# Substitutions in an antibody Fv against a thioesterase domain-containing protein

The target is a thioesterase domain-containing protein from Actinomycetota.

Target sequence: MTTNSEEMRSLIDTGALTGGLGATMGIEVTEASAERVVARMPVEGNRQPYGLLHGGASCVLAESLGSIGSMIHADQFGRIAMGIEINATHHRSATQGHVTGVATPVHLGRTLATWDITITDDEDRKVCTSRLTCVLREAPKEA

Starting Fv, numbered sequentially along each chain: VH: QVQLVQSGAEVKKPGASVKVSCKAFGYTFLFYSMHWVRQAPGQGLEWVGWIMPALGNTNYAQKFQGRVTMTRDTSISTAYMELSRLRSDDTAVYYCARMYISLGLSDIWGQGTMVTVSS VL: DIQMTQSPSSVSASVGDRVTIACRASESISKNLNWYQQRPGKAPQLLIYAASKLFSGVPSRFSGSGSGTDFTLTINSLQPEDFATYYCQQGNIDPTTFGGGTKLEIK

In silico complex, binder last:
């Protein structure tokens, strides 16, 4: 159902799933499958002008998690995933340490995948909730 | 067994074109991008460009713009590099390498394809 | 383009020696510096990524350090299999660029 578990562990361990933006922001994926994606992100380096975790940084984390899950899901039937909509609600400030994001599927179809993402602080309090929708399509034959 | 297997050596005349293939085994082709890097005899490594298999988008070194085309066939997990209007200084071993775009690193390399351009 | 200057171009050393290879970027590349080993007639192999992180399966006698523009690869207690050419590579921006190589020869 999913990519080979050894390959997935390697992608996690090397940090390959983060992409360039994720690497810049210190996002570390710790778990990835078509059923669940988990990552954490430091507050330091991702602060907004008042010194709190930037709400947009939470959106990047959420986008990353849902996109990884959608990519793994879509690959099972030869498709690629691209994000088409994200929304987020910011419930609580994060001031230090890390936040942890967990993505779980809402709907995994052949043409659309939708994920719920919950982002919590180090005390397991909700910082942000988000939903991401990806479109799934065949890889184009030409660019 | 994760590996990249390239097509065999080529001998070409100036002005011709060459197309080198690189078939991926043992990993999910769409999850990674692919570098092409060349090495002239006795020389160092020179980046030619990369392709991202998922969308087929590319980025080429300025030196090769207009002469190189990188493509792929996702149904057979194969990448291709075509270099046109060959000159003697294109003589080199051409490598494909699996790339992590966000890290810029290449962890798996093909065996190399020698391309010799001579009159 | 970011130029990568590698020094020395060659070094002769004996088994058991400590060898240090330098790589300098023409502008800051943060820690986006990778090191490769190329044995004669073979494709390059990744040793170090992100300036200092050892790739899986690489012996601990290899280490990397540096940030910004100045980087170092160190081989402690040189082994017979370490005689090869070493390349640094910046992964910060396209076009990715390589150093000129350092050939490590047995004395």

All structures and binding effects described here are predicted by computation, and none is measured.

## 1. Heavy Phe31Tyr, Leu55Asp and Ser102Pro

With heavy Phe31Tyr, Leu55Asp and Ser102Pro, the mutant greatly underperforms the starting reference in silico. In the reference, heavy Phe31 nestles among target Thr3, Leu11, Met71, Ile72 and Asp75. Heavy Leu55 rests on target Ile80, Met82 and Pro140, and heavy Ser102 on target Gly19.

The mutant cannot be placed reliably on the target. Added polarity may suit the largely hydrophobic patches poorly, or proline may distort CDR-H3, but the effects cannot be separated.

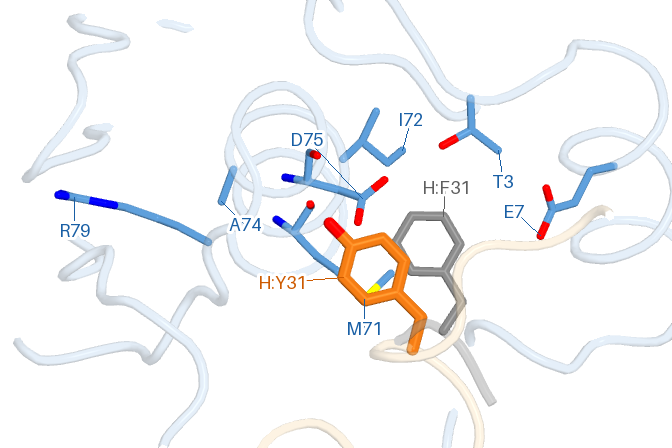
Heavy Phe31Tyr near target Thr3, Met71, Ile72 and Asp75, with the old side chain gray, the new one orange and target residues blue. Each close-up shows one of several predicted models, with close polar atoms joined by dashes; a bond that most other predictions lack is treated as absent in the text.

## 2. Heavy Thr28Lys and Tyr32Asp, light Tyr49Lys

Combining heavy Thr28Lys and Tyr32Asp with light Tyr49Lys is predicted to diminish binding sharply. Heavy Thr28 and Tyr32 both hydrogen-bond to target Glu7 in the reference, and the tyrosine also covers target Leu11. Light Tyr49 only grazes target Asp13 and Thr14. No dependable pose emerges for the mutant. An aspartate facing target Glu7 is a plausible liability, since like charges repel.

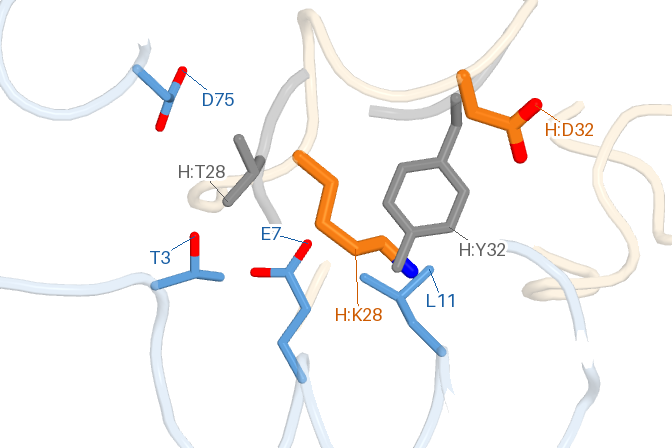
Heavy Thr28Lys and Tyr32Asp with target Thr3, Glu7, Leu11 and Asp75.

## 3. Heavy Thr28Ser, Met34Ile and Leu103Ala

Heavy Thr28Ser, Met34Ile and Leu103Ala are together predicted to boost binding, and this mutant becomes the reference. Heavy Ser28 keeps the backbone hydrogen bond to target Glu7, while its hydroxyl now bonds to target Asp75 instead of the glutamate. Heavy position 34 has no lasting target contact with either residue, and heavy position 103 still just brushes target Thr14. The new bond may help, though no substitution can take the credit alone.

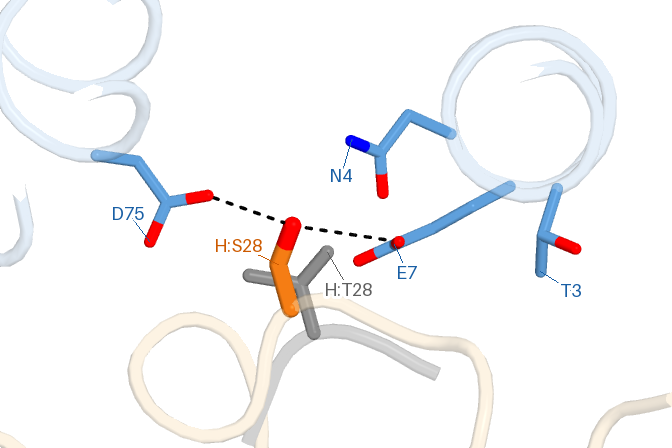
Heavy Thr28Ser with target Thr3, Asn4, Glu7 and Asp75.

## 4. Heavy Gly26Ala and Tyr32Ser, light Phe55Leu

The mutant carrying heavy Gly26Ala, heavy Tyr32Ser and light Phe55Leu underperforms by a wide margin in silico. Its position on the target is uncertain. Of the replaced residues, only heavy Tyr32 engages the target steadily, bonding to Glu7 and lying against Glu7 and Leu11. Serine is probably too short for either job, although the other substitutions could also alter loop shape.

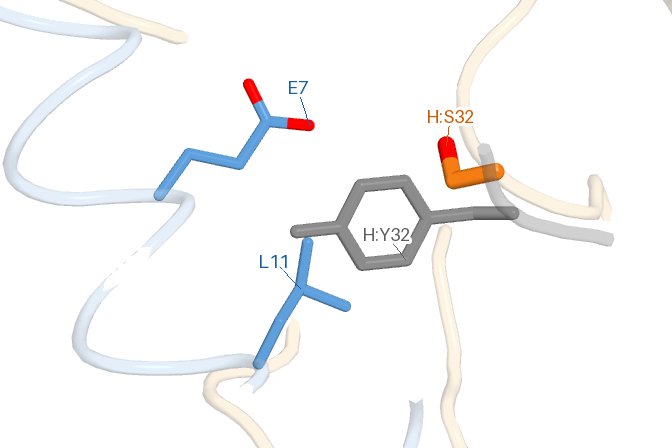
Heavy Tyr32Ser with target Glu7 and Leu11.

## 5. Heavy Tyr27Asn and Tyr100Lys, light Tyr49Gly

Heavy Tyr27Asn, heavy Tyr100Lys and light Tyr49Gly greatly diminish predicted binding. In the reference, heavy Tyr100 hydrogen-bonds to target Ser10 and spreads over target Leu11, Thr14 and Ala16. Light Tyr49 leans on target Thr14, and heavy Tyr27 skims target Glu7. The mutant has no trustworthy pose. Losing the aromatic cover around target Thr14 is a likely contributor.

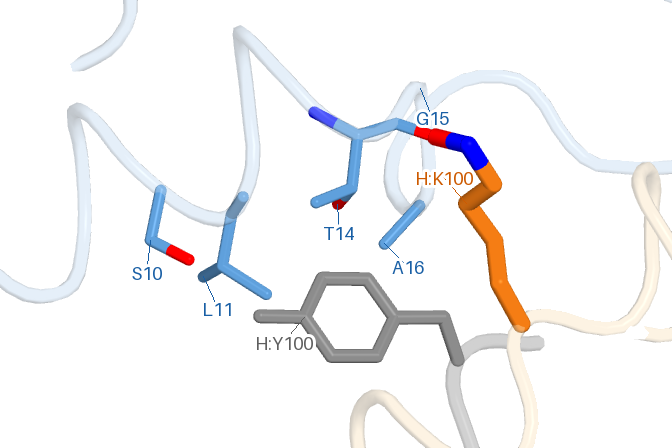
Heavy Tyr100Lys with target Ser10, Leu11, Thr14, Gly15 and Ala16.

## 6. Heavy Met99Thr

On its own, heavy Met99Thr outperforms the reference in silico and is carried forward. Neither side chain holds a contact with the target, and heavy Phe31 loses its packing against target Leu11, so the contacts do not explain the gain. The smaller, β-branched threonine might favor a useful CDR-H3 conformation.

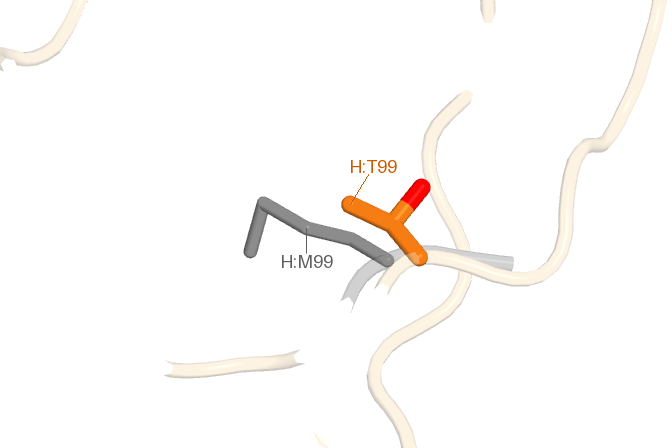
Heavy Met99Thr, with no target residue near enough to draw.

## 7. Heavy Ala54Val

Heavy Ala54Val is predicted to diminish binding severely, so alanine stays. It sits at the fringe of target Ile80, Ala139 and Pro140, whereas valine presses against Ile80 and heavy Leu55 loses its contact with that target residue. Heavy Ser102 gains packing with target Ala16 and a hydrogen bond to the backbone of target Gly19. These added contacts bring no net benefit, perhaps because the extra bulk disturbs how CDR-H2 sits.

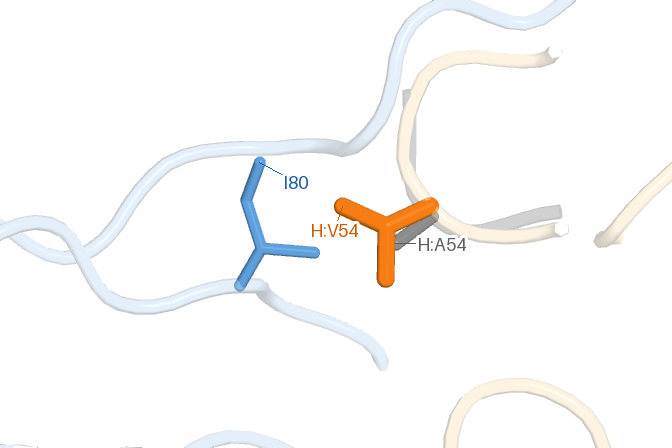
Heavy Ala54Val beside target Ile80.

## 8. Heavy Ser28Asp and Ala54Ser

Pairing heavy Ser28Asp with Ala54Ser gives a mutant that strongly underperforms in silico. In the reference, heavy Ser28 hydrogen-bonds to target Thr3, Glu7 and Asp75, while heavy Ala54 lightly meets target Ile80, Ala139 and Pro140. The mutant's placement is unresolved. Repulsion between the aspartate and the target's carboxylates is a reasonable explanation, though a polar serine beside a nonpolar patch may contribute.

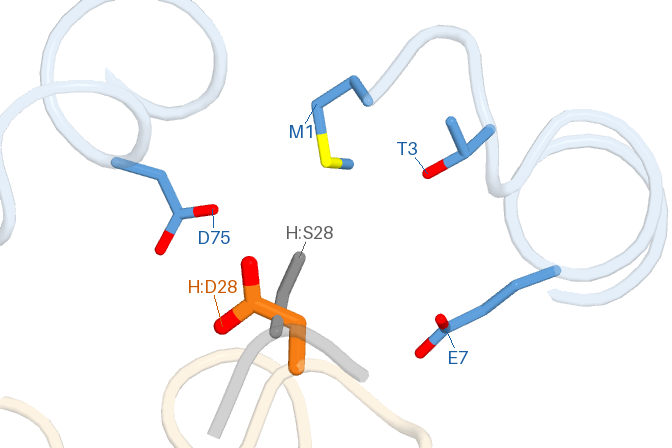
Heavy Ser28Asp with target Met1, Thr3, Glu7 and Asp75.

## 9. Heavy Tyr27Val

Predicted binding diminishes with heavy Tyr27Val, which is not kept. Both residues make only glancing contact with target Glu7. However, heavy Ser28 loses its backbone and side-chain hydrogen bonds to that glutamate, which instead forms a salt bridge with heavy Arg98. The tyrosine may therefore act indirectly, holding CDR-H1 in shape for its neighbor.

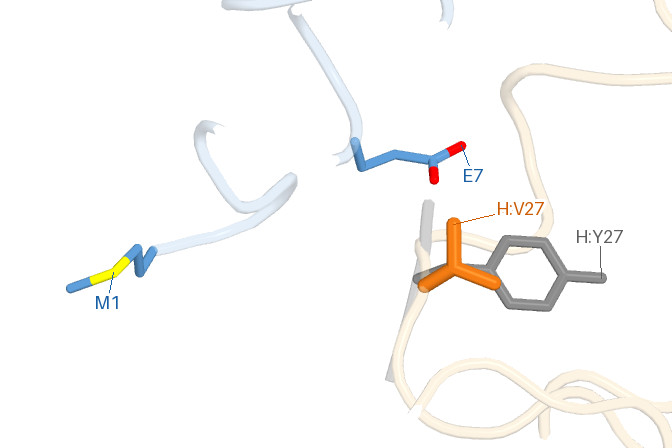
Heavy Tyr27Val with target Met1 and Glu7.

## 10. Heavy Met52Ile and Pro53Thr

With heavy Met52Ile and Pro53Thr, the mutant outperforms the reference in silico and replaces it. Neither position engages the target consistently, before or after. Heavy Phe31 regains target Leu11, while heavy Ser28 gives up its side-chain bond to target Glu7 and heavy Leu55 no longer packs against target Ile80. The pair may reshape CDR-H2 and let the nearby phenylalanine settle better, but their separate roles are unknown.

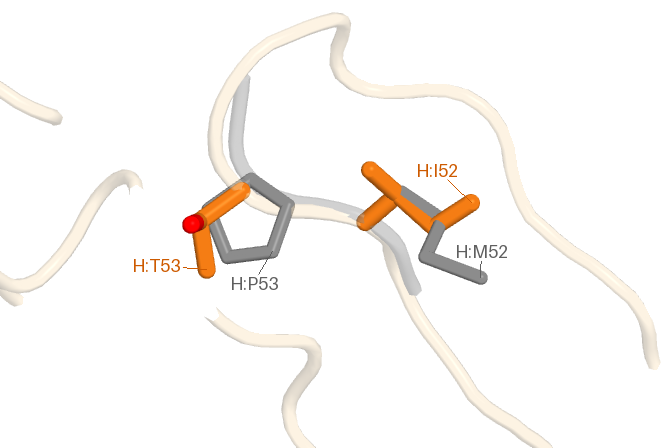
Heavy Met52Ile and Pro53Thr, with no target residue close enough to appear.

## 11. Heavy Ser28Arg, Leu55Ile and Ser102Ala

Heavy Ser28Arg, Leu55Ile and Ser102Ala leave predicted binding about the same, and the reference stands. Heavy Arg28 keeps the backbone bond to target Glu7 and lies along target Glu7 and Asp75, forming salt bridges with them. Heavy Ile55 trades packing against target Pro140 for faint contacts in that area. Heavy Ala102 stays on target Gly19 but cannot make serine's bond to the backbone of target Ala16. Favorable charge pairing may be offsetting small losses.

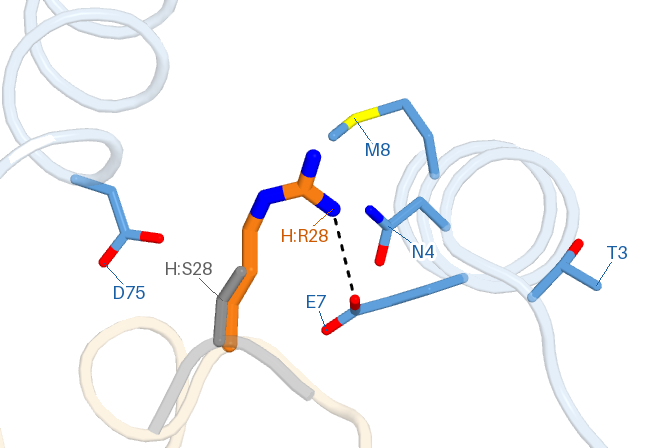
Heavy Ser28Arg with target Thr3, Asn4, Glu7, Met8 and Asp75.

## 12. Heavy Leu55Lys and Leu105Phe

The heavy Leu55Lys and Leu105Phe mutant underperforms drastically in silico. The Fv shifts on the target: heavy position 55 moves from target Pro140 to Ala16, and heavy position 105 leaves target Thr14 for the margins of Asp75 and Gln76. Heavy Tyr100 also loses target Thr14. The new charge, the larger ring or both may be incompatible with the earlier arrangement.

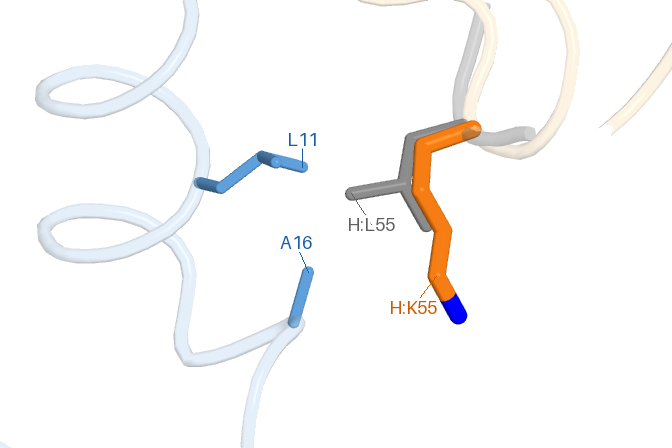
Heavy Leu55Lys with target Leu11 and Ala16, with the reference overlaid on the mutant's pose.

## 13. Heavy Phe31Asn, Ala54Met and Ser102Leu

Together, heavy Phe31Asn, Ala54Met and Ser102Leu are predicted to diminish binding greatly. No reliable complex is obtained. Asparagine removes the ring that meets target Thr3, Leu11, Met71 and Asp75. Methionine adds bulk beside target Ile80, and leucine replaces a small residue that rests on target Gly19 and bonds to the backbone of target Ala16. Any of these could be responsible.

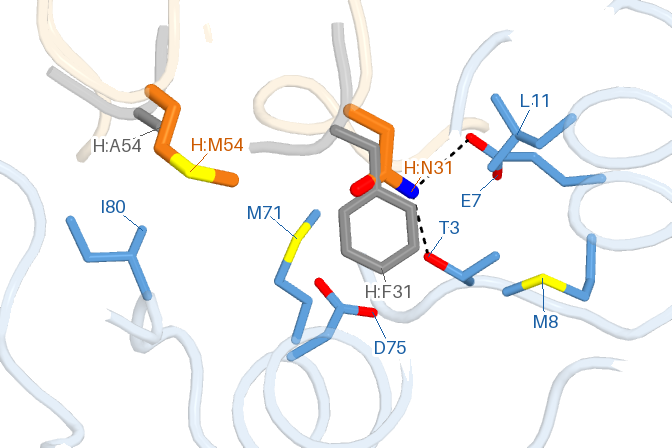
Heavy Phe31Asn and Ala54Met with target residues including Thr3, Leu11, Met71, Asp75 and Ile80.

## 14. Heavy Leu55Gln

Heavy Leu55Gln roughly matches the reference in silico and is not adopted. Where leucine sits against target Pro140, glutamine only brushes target Ile80, Met82, Pro140, Glu142 and Ala143. Since a neutral polar residue does about as well, the leucine's packing appears to contribute little in this background.

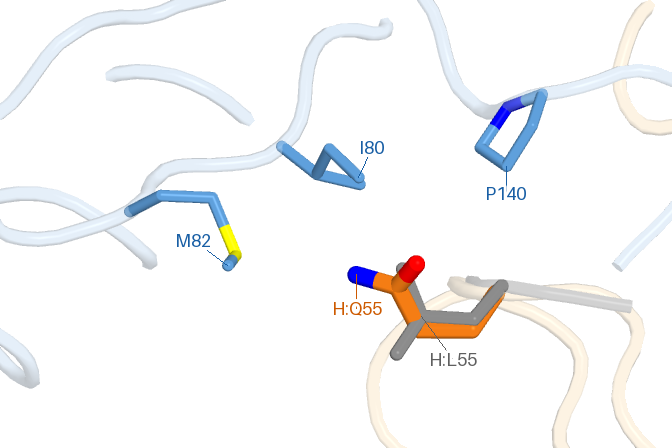
Heavy Leu55Gln with target Ile80, Met82 and Pro140.

## 15. Heavy Ala103Leu

Predicted binding is essentially unchanged by the reversion heavy Ala103Leu, so the reference keeps alanine. Leucine turns a marginal contact with target Thr14 into packing against Thr14 and Ala16, but heavy Leu105 loses its own hold on that threonine. The leucines may compete for one surface. This also hints that the gain in mutant 3 comes from its other substitutions, although the background differs.

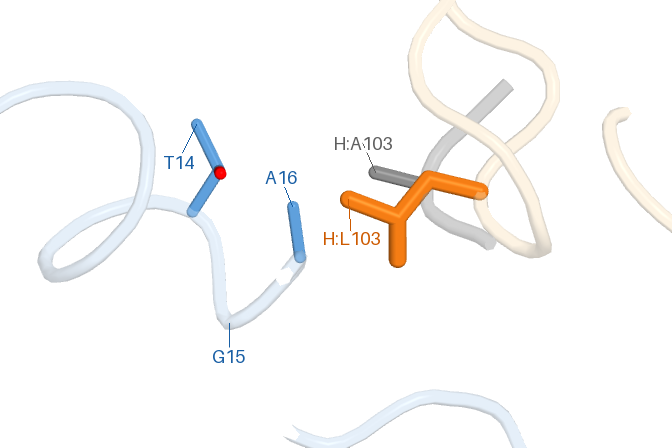
Heavy Ala103Leu with target Thr14, Gly15 and Ala16.

## 16. Heavy Tyr32His

Heavy Tyr32His underperforms in silico, and tyrosine remains. Histidine preserves the hydrogen bond to target Glu7 but loses the packing against target Glu7 and Leu11. The position therefore seems to need the larger ring as well as a donor, consistent with the losses in the mutants carrying aspartate or serine here.

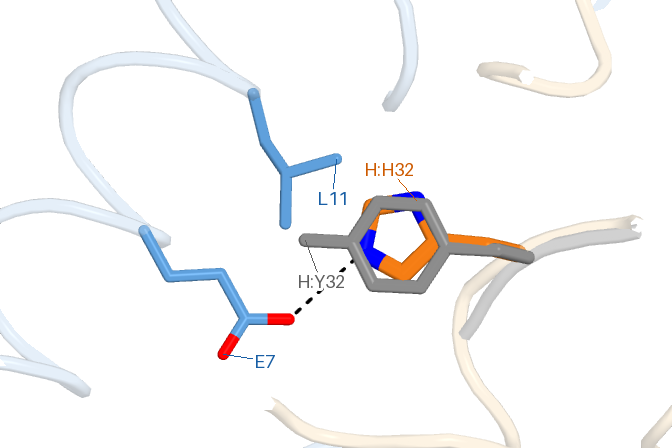
Heavy Tyr32His with target Glu7 and Leu11.

## The resulting design

The best design is mutant 10, which far outperforms the start in silico and has a confidently predicted interface. It carries heavy Thr28Ser, Met34Ile, Met52Ile, Pro53Thr, Met99Thr and Leu103Ala, with the light chain unchanged.

Final Fv: VH: QVQLVQSGAEVKKPGASVKVSCKAFGYSFLFYSIHWVRQAPGQGLEWVGWIITALGNTNYAQKFQGRVTMTRDTSISTAYMELSRLRSDDTAVYYCARTYISAGLSDIWGQGTMVTVSS VL: DIQMTQSPSSVSASVGDRVTIACRASESISKNLNWYQQRPGKAPQLLIYAASKLFSGVPSRFSGSGSGTDFTLTINSLQPEDFATYYCQQGNIDPTTFGGGTKLEIK

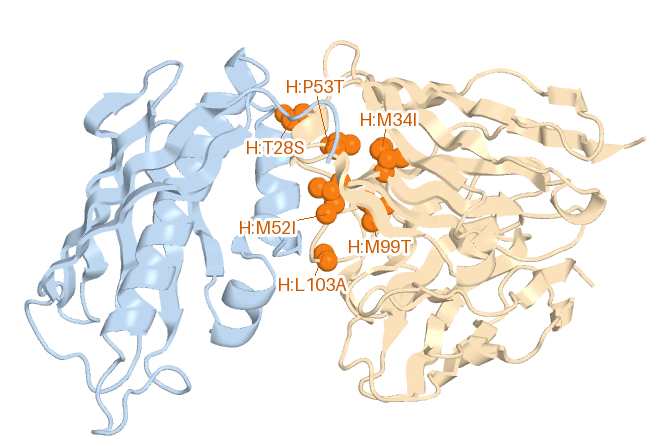
The whole final complex, with the target pale blue, the binder pale orange and side chains that differ from the start as orange spheres.

## What this target wants from a binder

The predictions favor aromatic residues around target Leu11 and Thr14. Heavy Phe31 spans target Leu11 and Met71, while heavy Tyr32 and Tyr100 combine ring packing with hydrogen bonds to target Glu7 and Ser10, respectively. Heavy Leu105 and light Tyr49 help cover target Thr14. Among these binder residues, only heavy Tyr32 is tested alone.

Facing acidic target Glu7 and Asp75, heavy position 28 is best modelled with a hydrogen-bond donor such as serine, with arginine tolerated in one combination. Small residues are favored at heavy position 54 (alanine) and heavy position 102 (serine or alanine). Heavy position 55 accepts leucine or glutamine, and heavy position 103 alanine or leucine.

Untested contacts complete the interface: heavy Leu30 meets target Gly78, heavy Thr74 meets target Ala139, and heavy Arg72 bonds to the backbone of target Pro140 and Lys141. Behind the contact surface, the predictions favor keeping heavy Tyr27 and introducing heavy Thr99 and the heavy Ile52–Thr53 pair, possibly for loop shape.

They disfavor shrinking heavy Tyr32 or enlarging heavy Ala54. On the weaker evidence of combined substitutions, they also disfavor replacing the other interface aromatics, an acid at heavy position 28, a charge at heavy position 55, and proline or leucine at heavy position 102.